# Shaping a minibinder for a helix-turn-helix domain

The target is a helix-turn-helix domain protein from Marivirga tractuosa, and its sequence here may cover just one domain.

Target sequence: MLGQFYLSIVEELLKEYFADVLKEVRLEKGLTQQKLCDLANMERVVLSRIERKISFPSIPTLFRLCVVLGIKPSEIVKKVESRQNKA

Starting minibinder, 83 residues: SKEEFEDFLQFLIERSPPKIKEEIKKILEEPDPKKRFEGKQKLFEKIGKENPIEDEKDKIIFGFMFQALEYDAEEKLEEEENQ

Predicted structure:
């Protein structure tokens, strides 16, 4: 199952960079985790796991977060893509 | 919305590594949900076995594409089951 092993590596990379980008965007908008969850109609534990790099959001969850944050999913991908140097 | 998801898919396709871009387009042109799912599975196994993507930016695009194709395939299968 070499394909599944490679996909696991890719998923871990995604979890790491996405969490950092999401937290960065959330803080730029001045939102706490609780406030973002309230606005996105999602449970705090779900967002916490994402920002702790434990899970990656489903496509519907990603879109809900983007709506509340006022950015497109493509903009999130661009930010993740550009994360070469962790500041 | 379905339009927002389709726009997102097109964005990911355009940024996909050239070596897999045409294969992704072929998967999305397949109207049969089961064949669409199988095509996705075969592509991802091929990448993992034969030509793993090494560039980190390309891995990131592929990761998002994998998640989008997974969601698309599951939605198409559920639509068929709920006829």
């Amino acid at each position: 199952m070499l394909g599944q092993f490679y996909l696991s590596i890719v998923e871990e990379l995604l979890k790491e960079y996405f969490a950092d980008v999401l937290k960065e965007v959330r803080l730029e908008k001045g939102l706490t985790q609780q406030k973002l969850c309230d606005l996105a109609n999602m449970e705090r534990v779900v967002l916490s796991r994402i920002e702790r790099k434990i899970s990656f959001p489903s496509i519907p969850t990603l879109f809900r977060l983007c709506v509340v944050l006022g950015i497109k999913p493509s903009e999130i991908v661009k930010k993740v893509e550009s994360r070469q140097n962790k500041a | 919305s379905k339009e927002e998801f389709e726009d997102f898919l097109q964005f990911l396709i355009e940024r996909s590594p050239p070596k897999i871009k045409e294969e992704i387009k072929k998967i999305l042109e397949e109207p049969d949900p089961k064949k669409r799912f199988e095509g996705k599975q075969k592509l991802f196994e091929k990448i993992g076995k034969e030509n793993p993507i090494e560039d980190e930016k390309d891995k990131i695009i592929f990761g998002f594409m994998f998640q989008a194709l997974e969601y698309d395939a599951e939605e198409k299968l559920e639509e068929e089951e709920n006829q």

The site is largely helical. It spans the target's N-terminal helix (including Y6, L7, V10, E11 and L13), a patch around F56, I59, P60 and F63, and the stretch from P73 to E81.

Every structure and binding effect described here is computed, not measured. Swaps are always in the binder. Each variant is built on and compared with the reference, the best design so far, beginning with the starting sequence.

## 1. I53→F and K57→R

Binder I53, in a loop, hydrogen-bonds through the backbone to target Y6, while binder K57, in helix 4, lies against target E81 and Q84. What do larger side chains do here?

Result: The score is about level, so the reference stays. F53 meets target V10 and R57 forms a salt bridge with target E81, but several contacts with target Y6 disappear. Gains and losses may cancel.

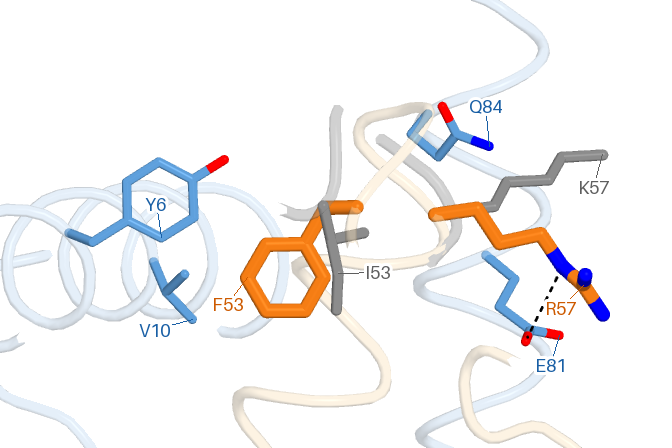
K57→R and I53→F near target Y6, V10, E81 and Q84, with old side chains gray, new ones orange and target residues blue. Throughout, dashed lines are the polar contacts of just the one model drawn; the text goes by what most predictions agree on, which may be fewer bonds.

## 2. I60→W and F66→L

In binder helix 4, I60 touches target Y17, V80 and E81, and F66 touches target L7. What if the first grows and the second shrinks?

Result: The calculation disfavors this variant, and it is dropped. W60 reaches target L13, E16, V77, V80 and Q84, while L66 only grazes target I9. The binder shifts, losing contacts with target Y6 and F63, perhaps to make room for the bulky tryptophan.

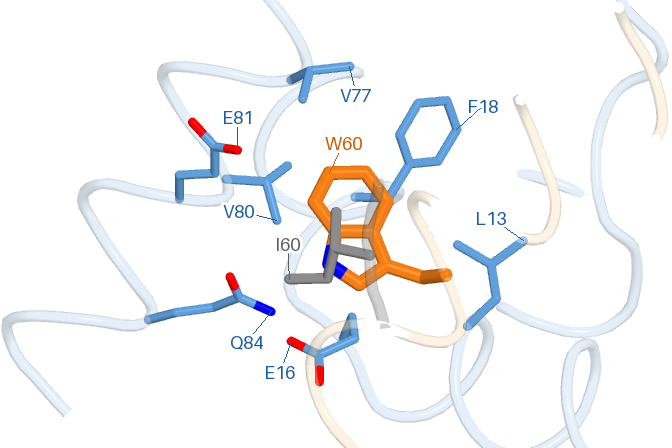
I60→W with target L13, E16, F18, V77, V80, E81 and Q84.

## 3. K59→M and F66→R

Binder K59, also in helix 4, rests on target L13, and binder F66 on target L7. What happens when the positive charge moves from 59 to 66?

Result: The pair is predicted to strengthen binding and joins the reference. M59 spreads across target Y6, V10 and L13, and R66 keeps the contact with target L7. Uncharged methionine plausibly suits this hydrophobic face better than lysine, though neither swap is tested alone.

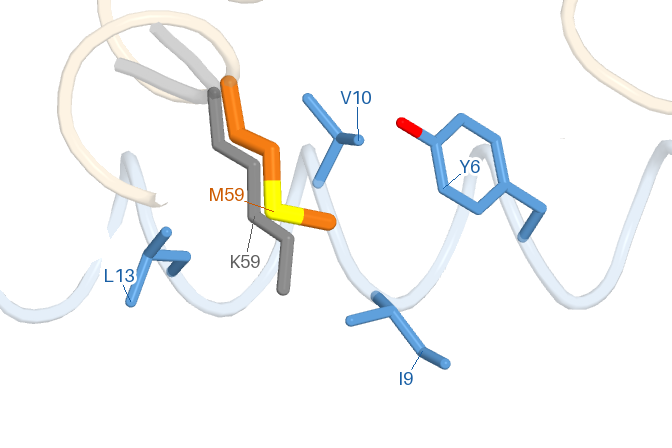
K59→M with target Y6, I9, V10 and L13.

## 4. F11→S, N51→Q and Q67→H

Binder F11, in helix 1, covers target S74, V77 and K78. The binder's loop residue N51 touches target Y6, and its Q67, in helix 4, touches target F56. How do these swaps fare together?

Result: The variant scores above the reference and replaces it. H67 keeps target F56 and hydrogen-bonds to target E11, while binder R66 gains a hydrogen bond to the backbone of target L7. Q51 stays on target Y6, and S11 only brushes target S74. The new polar bonds may outweigh the lost ring, but the credit belongs to the whole set.

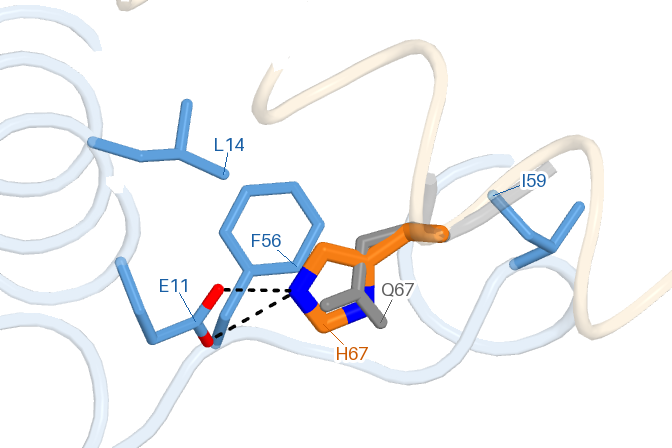
Q67→H with target E11, L14, F56 and I59.

## 5. L12→I and F64→G

Binder L12, in helix 1, contacts target V77. Binder F64, in helix 4, sits among target L14, F18, F56, V77 and V80. What follows from reshaping one side chain and removing the other?

Result: This is expected to be a far weaker binder and is discarded. No reliable pose emerges. Glycine probably leaves a hydrophobic pocket empty and loosens the helix, although L12→I may contribute.

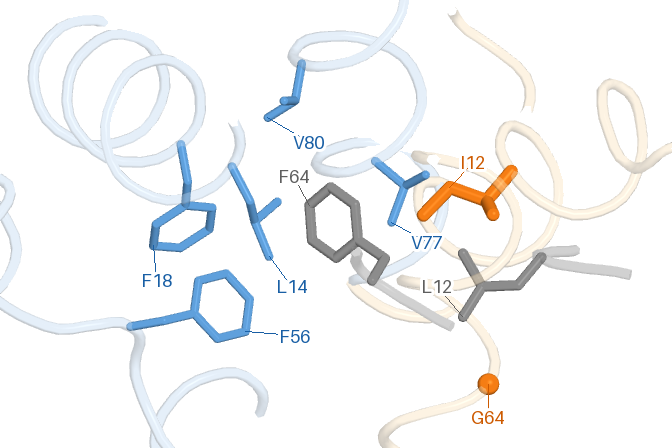
F64→G and L12→I laid onto the reference pose, with target L14, F18, F56, V77 and V80.

## 6. F8→Y, G48→N and Y71→V

Binder F8, in helix 1, nestles against target F63, P73 and V77. Binder G48, in helix 3, skims target L2, G3, Y6 and L7, and binder Y71, in helix 4, covers target I59 and P60. What do these swaps do?

Result: The score falls far below the reference, which stays, and the binder cannot be placed with confidence. Possible causes are a hydroxyl in a nonpolar patch at 8, crowding at 48 and a lost ring at 71.

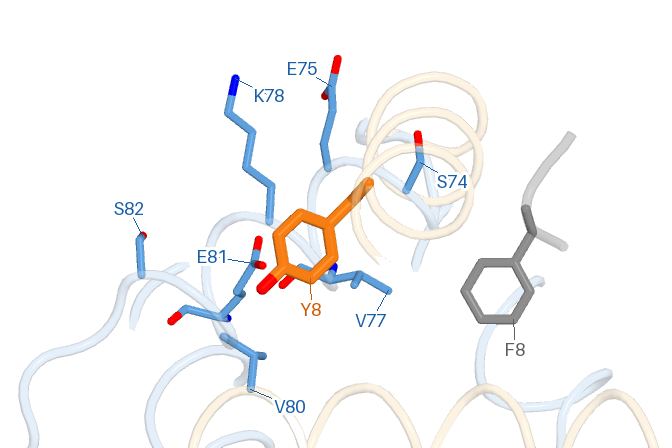
F8→Y laid onto the reference pose, with target S74, V77, K78, V80 and E81 among the residues drawn.

## 7. E4→V and I53→F

Binder E4, in helix 1, lies against target F63, and binder I53 has its backbone hydrogen bond to target Y6. How does this pairing compare?

Result: The calculation favors it, and both swaps enter the reference. V4 touches target F63 and P73, while F53 preserves the backbone bond. Binder D7 gains a hydrogen bond to target S74 and binder F8 reaches target I59, though binder F62 leaves target L7 and V10. Valine likely suits its nonpolar neighbors better than glutamate, but its effect is not isolated.

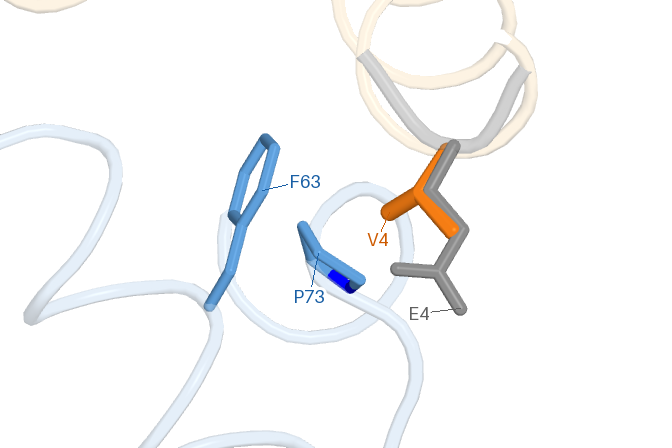
E4→V with target F63 and P73.

## 8. I47→V, P52→L and K57→R

Binder I47, in helix 3, leans on target Y6, which the binder's loop residue P52 only grazes. Binder K57 touches target E81. Do these swaps matter?

Result: Predicted binding hardly changes, and none is kept. R57 makes a salt bridge with target E81 and reaches Q84, while V47 and L52 make only faint contact. Water may compete with a salt bridge at the site's edge, limiting its value.

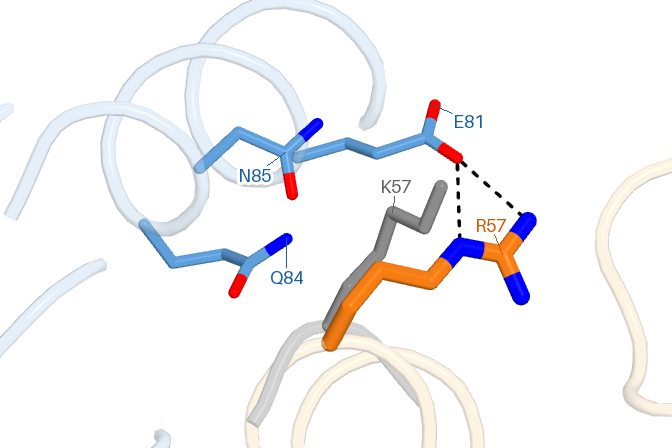
K57→R with target E81, Q84 and N85.

## 9. S11→L and Y71→L

Binder S11 brushes target S74, and binder Y71 covers target I59 and P60. How does leucine serve at both positions?

Result: The swaps are predicted to weaken binding greatly and are dropped. No dependable pose is found. Position 11 has held a large hydrophobic residue before, so suspicion falls on losing Y71, whose flat ring suits stacking against proline. Variant 6 fits this inference.

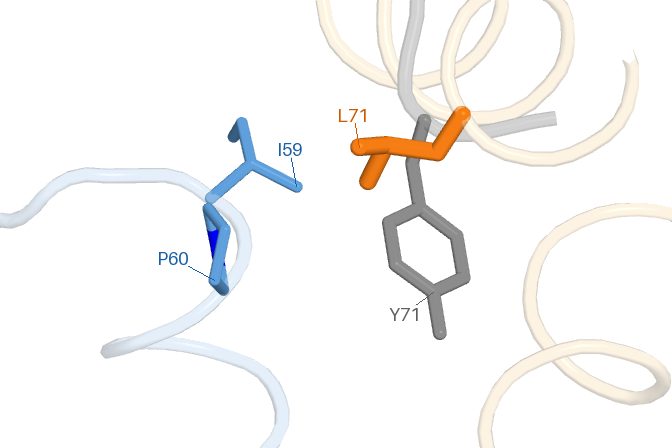
Y71→L with target I59 and P60.

## 10. G48→A and K49→E

In binder helix 3, G48 skims the start of the target's first helix, and K49 grazes target G3. What do an added methyl group and a reversed charge do?

Result: The variant ties with the reference, which stays. A48 settles against target G3 and L7, E49 makes no lasting contact, and binder I47 leaves target Y6. There appears to be room for alanine, without net benefit.

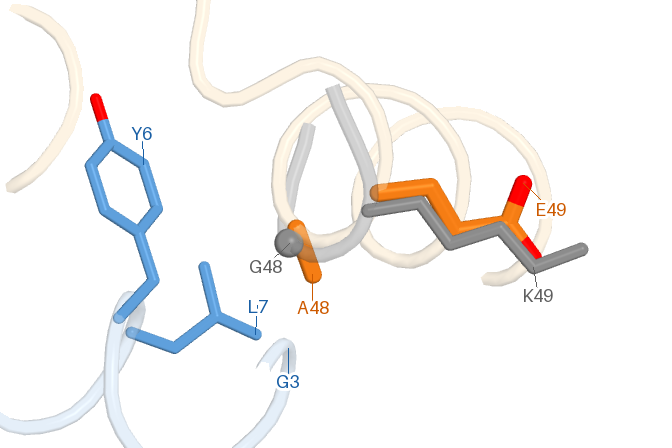
G48→A and K49→E with target G3, Y6 and L7.

## 11. E56→K and E74→K

In helix 4, binder E56 touches target L13 and hydrogen-bonds to target Y17, while binder E74 has no stable partner on the target. What if both turn positive?

Result: The calculation shows no real preference, so the reference stands. K56 keeps target L13 but loses the hydrogen bond, and K74 stays clear of the target. That bond seems dispensable, or new contacts with target Q84 compensate.

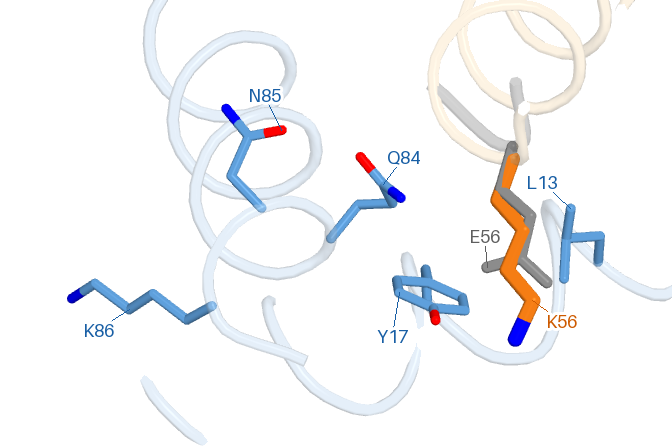
E56→K with target L13, Y17, Q84, N85 and K86.

## 12. Q51→K, K57→R and R66→M

Binder Q51 touches target Y6, and binder K57 touches target E81. Binder R66 lies along target L7 and hydrogen-bonds to its backbone. How does this set compare?

Result: It scores about the same and is not adopted. K51 stays on target Y6, R57 pairs with target E81, and M66 trades the hydrogen bond for contact with target V10 as well as L7. A long, flexible side chain may be enough at 66.

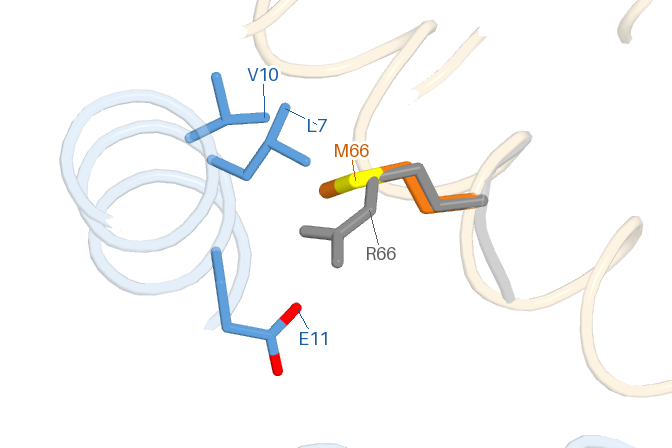
R66→M with target L7, V10 and E11.

## 13. F8→N and R66→S

Binder F8 now contacts target I59, L62, F63, P73 and V77, while binder R66 holds target L7. What do small polar residues do in their place?

Result: The variant is strongly disfavored by the calculation and set aside, with no trustworthy pose. Asparagine is probably a poor match for the hydrophobic patch around position 8, and serine may be too short to reach target L7.

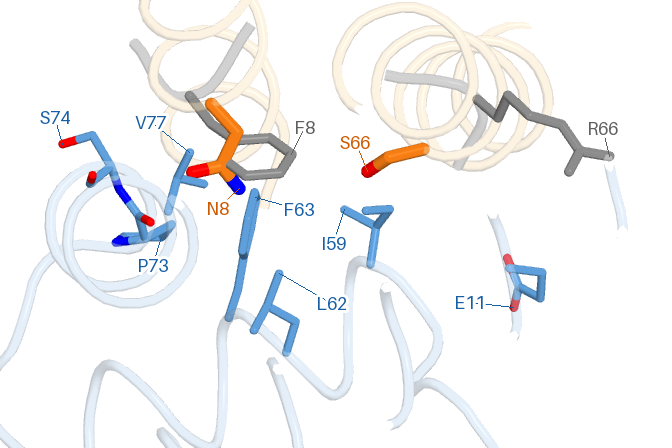
F8→N and R66→S laid onto the reference pose, with target E11, I59, L62, F63, P73, S74 and V77.

## 14. E56→K and K57→R

Binder E56 contacts target L13 and Y17, and binder K57 contacts target E81. How do these swaps behave side by side?

Result: Expected binding is much the same, and the reference remains. K56 loses the bond to target Y17, while R57 gains a salt bridge to target E81 and a backbone hydrogen bond with target Q84. Polar contacts at this edge seem to count for little.

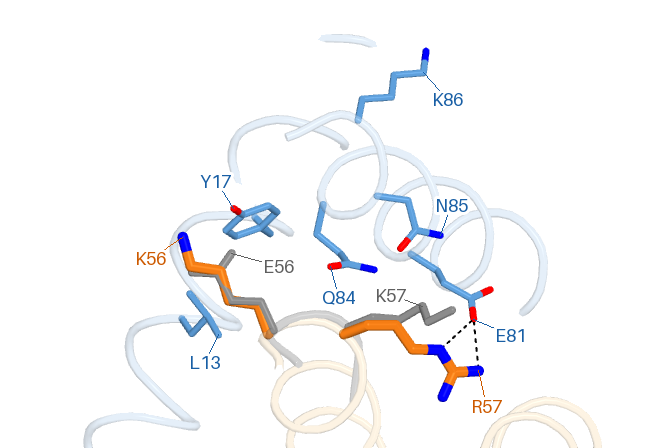
E56→K and K57→R with target L13, Y17, E81, Q84, N85 and K86.

## 15. V4→D, R66→F and H67→K

Binder V4 touches target F63 and P73, and binder R66 holds target L7. Binder H67 bonds to target E11 beside target F56. What does rearranging the charges do?

Result: This variant scores far below the reference and is dropped. K67 forms a salt bridge with target E11, but F66 has no steady contact, D4 loses target P73, and binder F8 loses target I59 and L62. The new ion pair probably cannot offset those losses. The changes at 4 and 66 also run opposite to swaps in earlier favored variants.

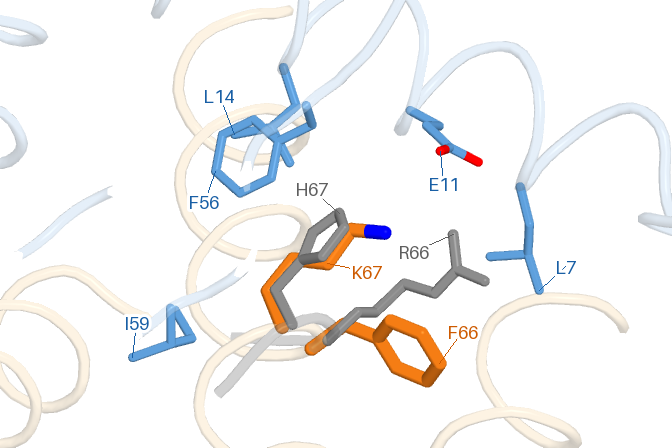
H67→K and R66→F with target L7, E11, L14, F56 and I59.

## 16. I47→V and G48→A

Binder I47 leans on target Y6, and binder G48 skims the same helix. What if a methyl group moves from one to the other?

Result: Predicted binding is essentially unchanged, and neither swap is kept. V47 still touches target Y6, and A48 meets target G3 and L7. This corner apparently tolerates small nonpolar adjustments.

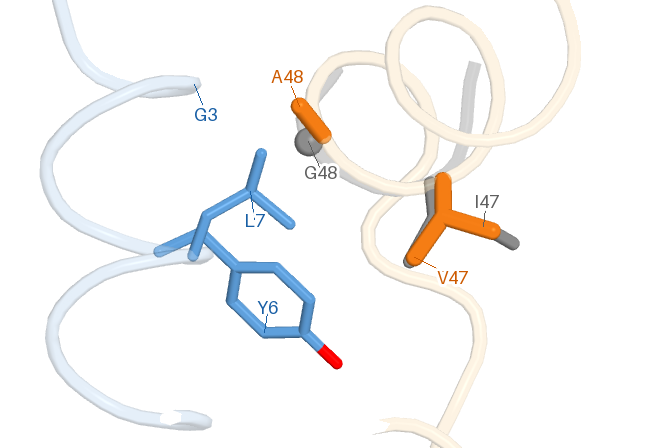
G48→A and I47→V with target G3, Y6 and L7.

## 17. K57→R and I61→M

Binder K57 and I61, a turn apart in helix 4, both touch target E81. What do longer side chains do?

Result: The score stays level, leaving the reference in place. R57 again engages target E81 and Q84, and M61 keeps the contact with E81. The added contacts do not explain the lack of change.

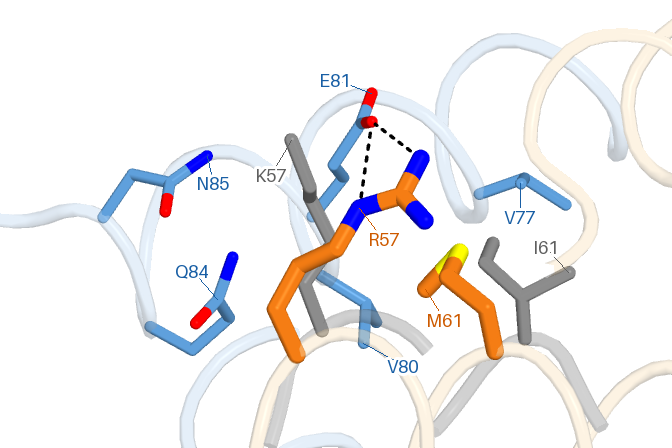
K57→R and I61→M with target V77, V80, E81, Q84 and N85.

## 18. F8→L and K57→R

Binder F8 sits among target I59, L62, F63, P73 and V77, and binder K57 beside target E81. How do leucine and arginine compare?

Result: The calculation rates the variant about equal, so it is not carried forward. L8 keeps only target F63 and P73, binder F64 picks up target L62 and I76 while leaving F18 and V80, and R57 pairs with target E81. Given variants 6 and 13, nonpolar character may matter more at 8 than a ring does.

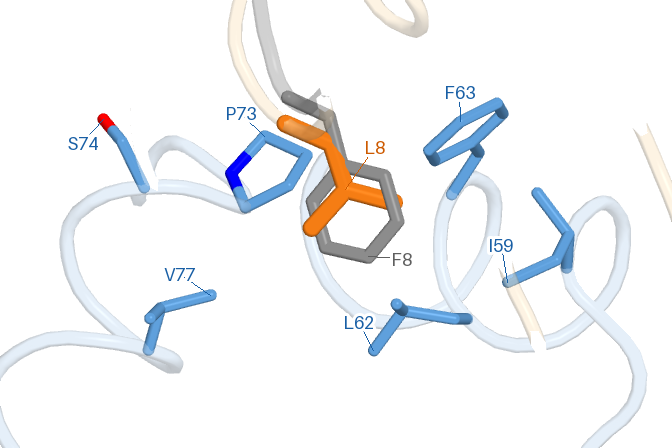
F8→L with target I59, L62, F63, P73, S74 and V77.

## What this target wants from a binder

The best design is variant 7, which carries E4→V, F11→S, N51→Q, I53→F, K59→M, F66→R and Q67→H. It scores far above the start, with a confidently predicted interface.

Final sequence: SKEVFEDFLQSLIERSPPKIKEEIKKILEEPDPKKRFEGKQKLFEKIGKEQPFEDEKDMIIFGFMRHALEYDAEEKLEEEENQ

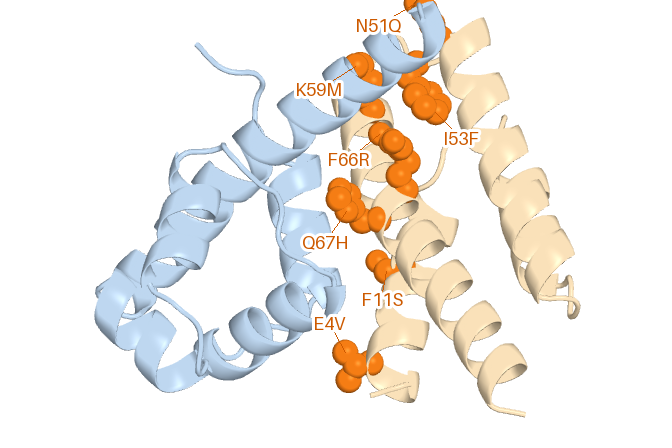
The final complex, with the target pale blue, the binder pale orange and side chains that differ from the start as orange spheres.

Because swaps always come in groups, single-position preferences are inferences. The predictions favor a hydrophobic center: binder F64 among target L14, F18, F56, V77 and V80, phenylalanine or leucine at binder 8 against target F63 and P73, and binder Y71 over target I59 and P60. Nonpolar V4 and M59 extend this surface, and binder I60 covers target L13 and Y17.

Along the target's first helix, they favor a long, flexible arginine or methionine at binder 66 beside target L7, and histidine at binder 67 bonding to target E11. Variants with conservative changes at binder 47, 51 and 61, or arginine at 57, bring no predicted gain.

The calculation disfavors variants with polar side chains at binder 8, glycine at 64, an aliphatic residue at 71, tryptophan at 60 or aspartate at 4. Overall, it favors preserving hydrophobic fit over adding salt bridges.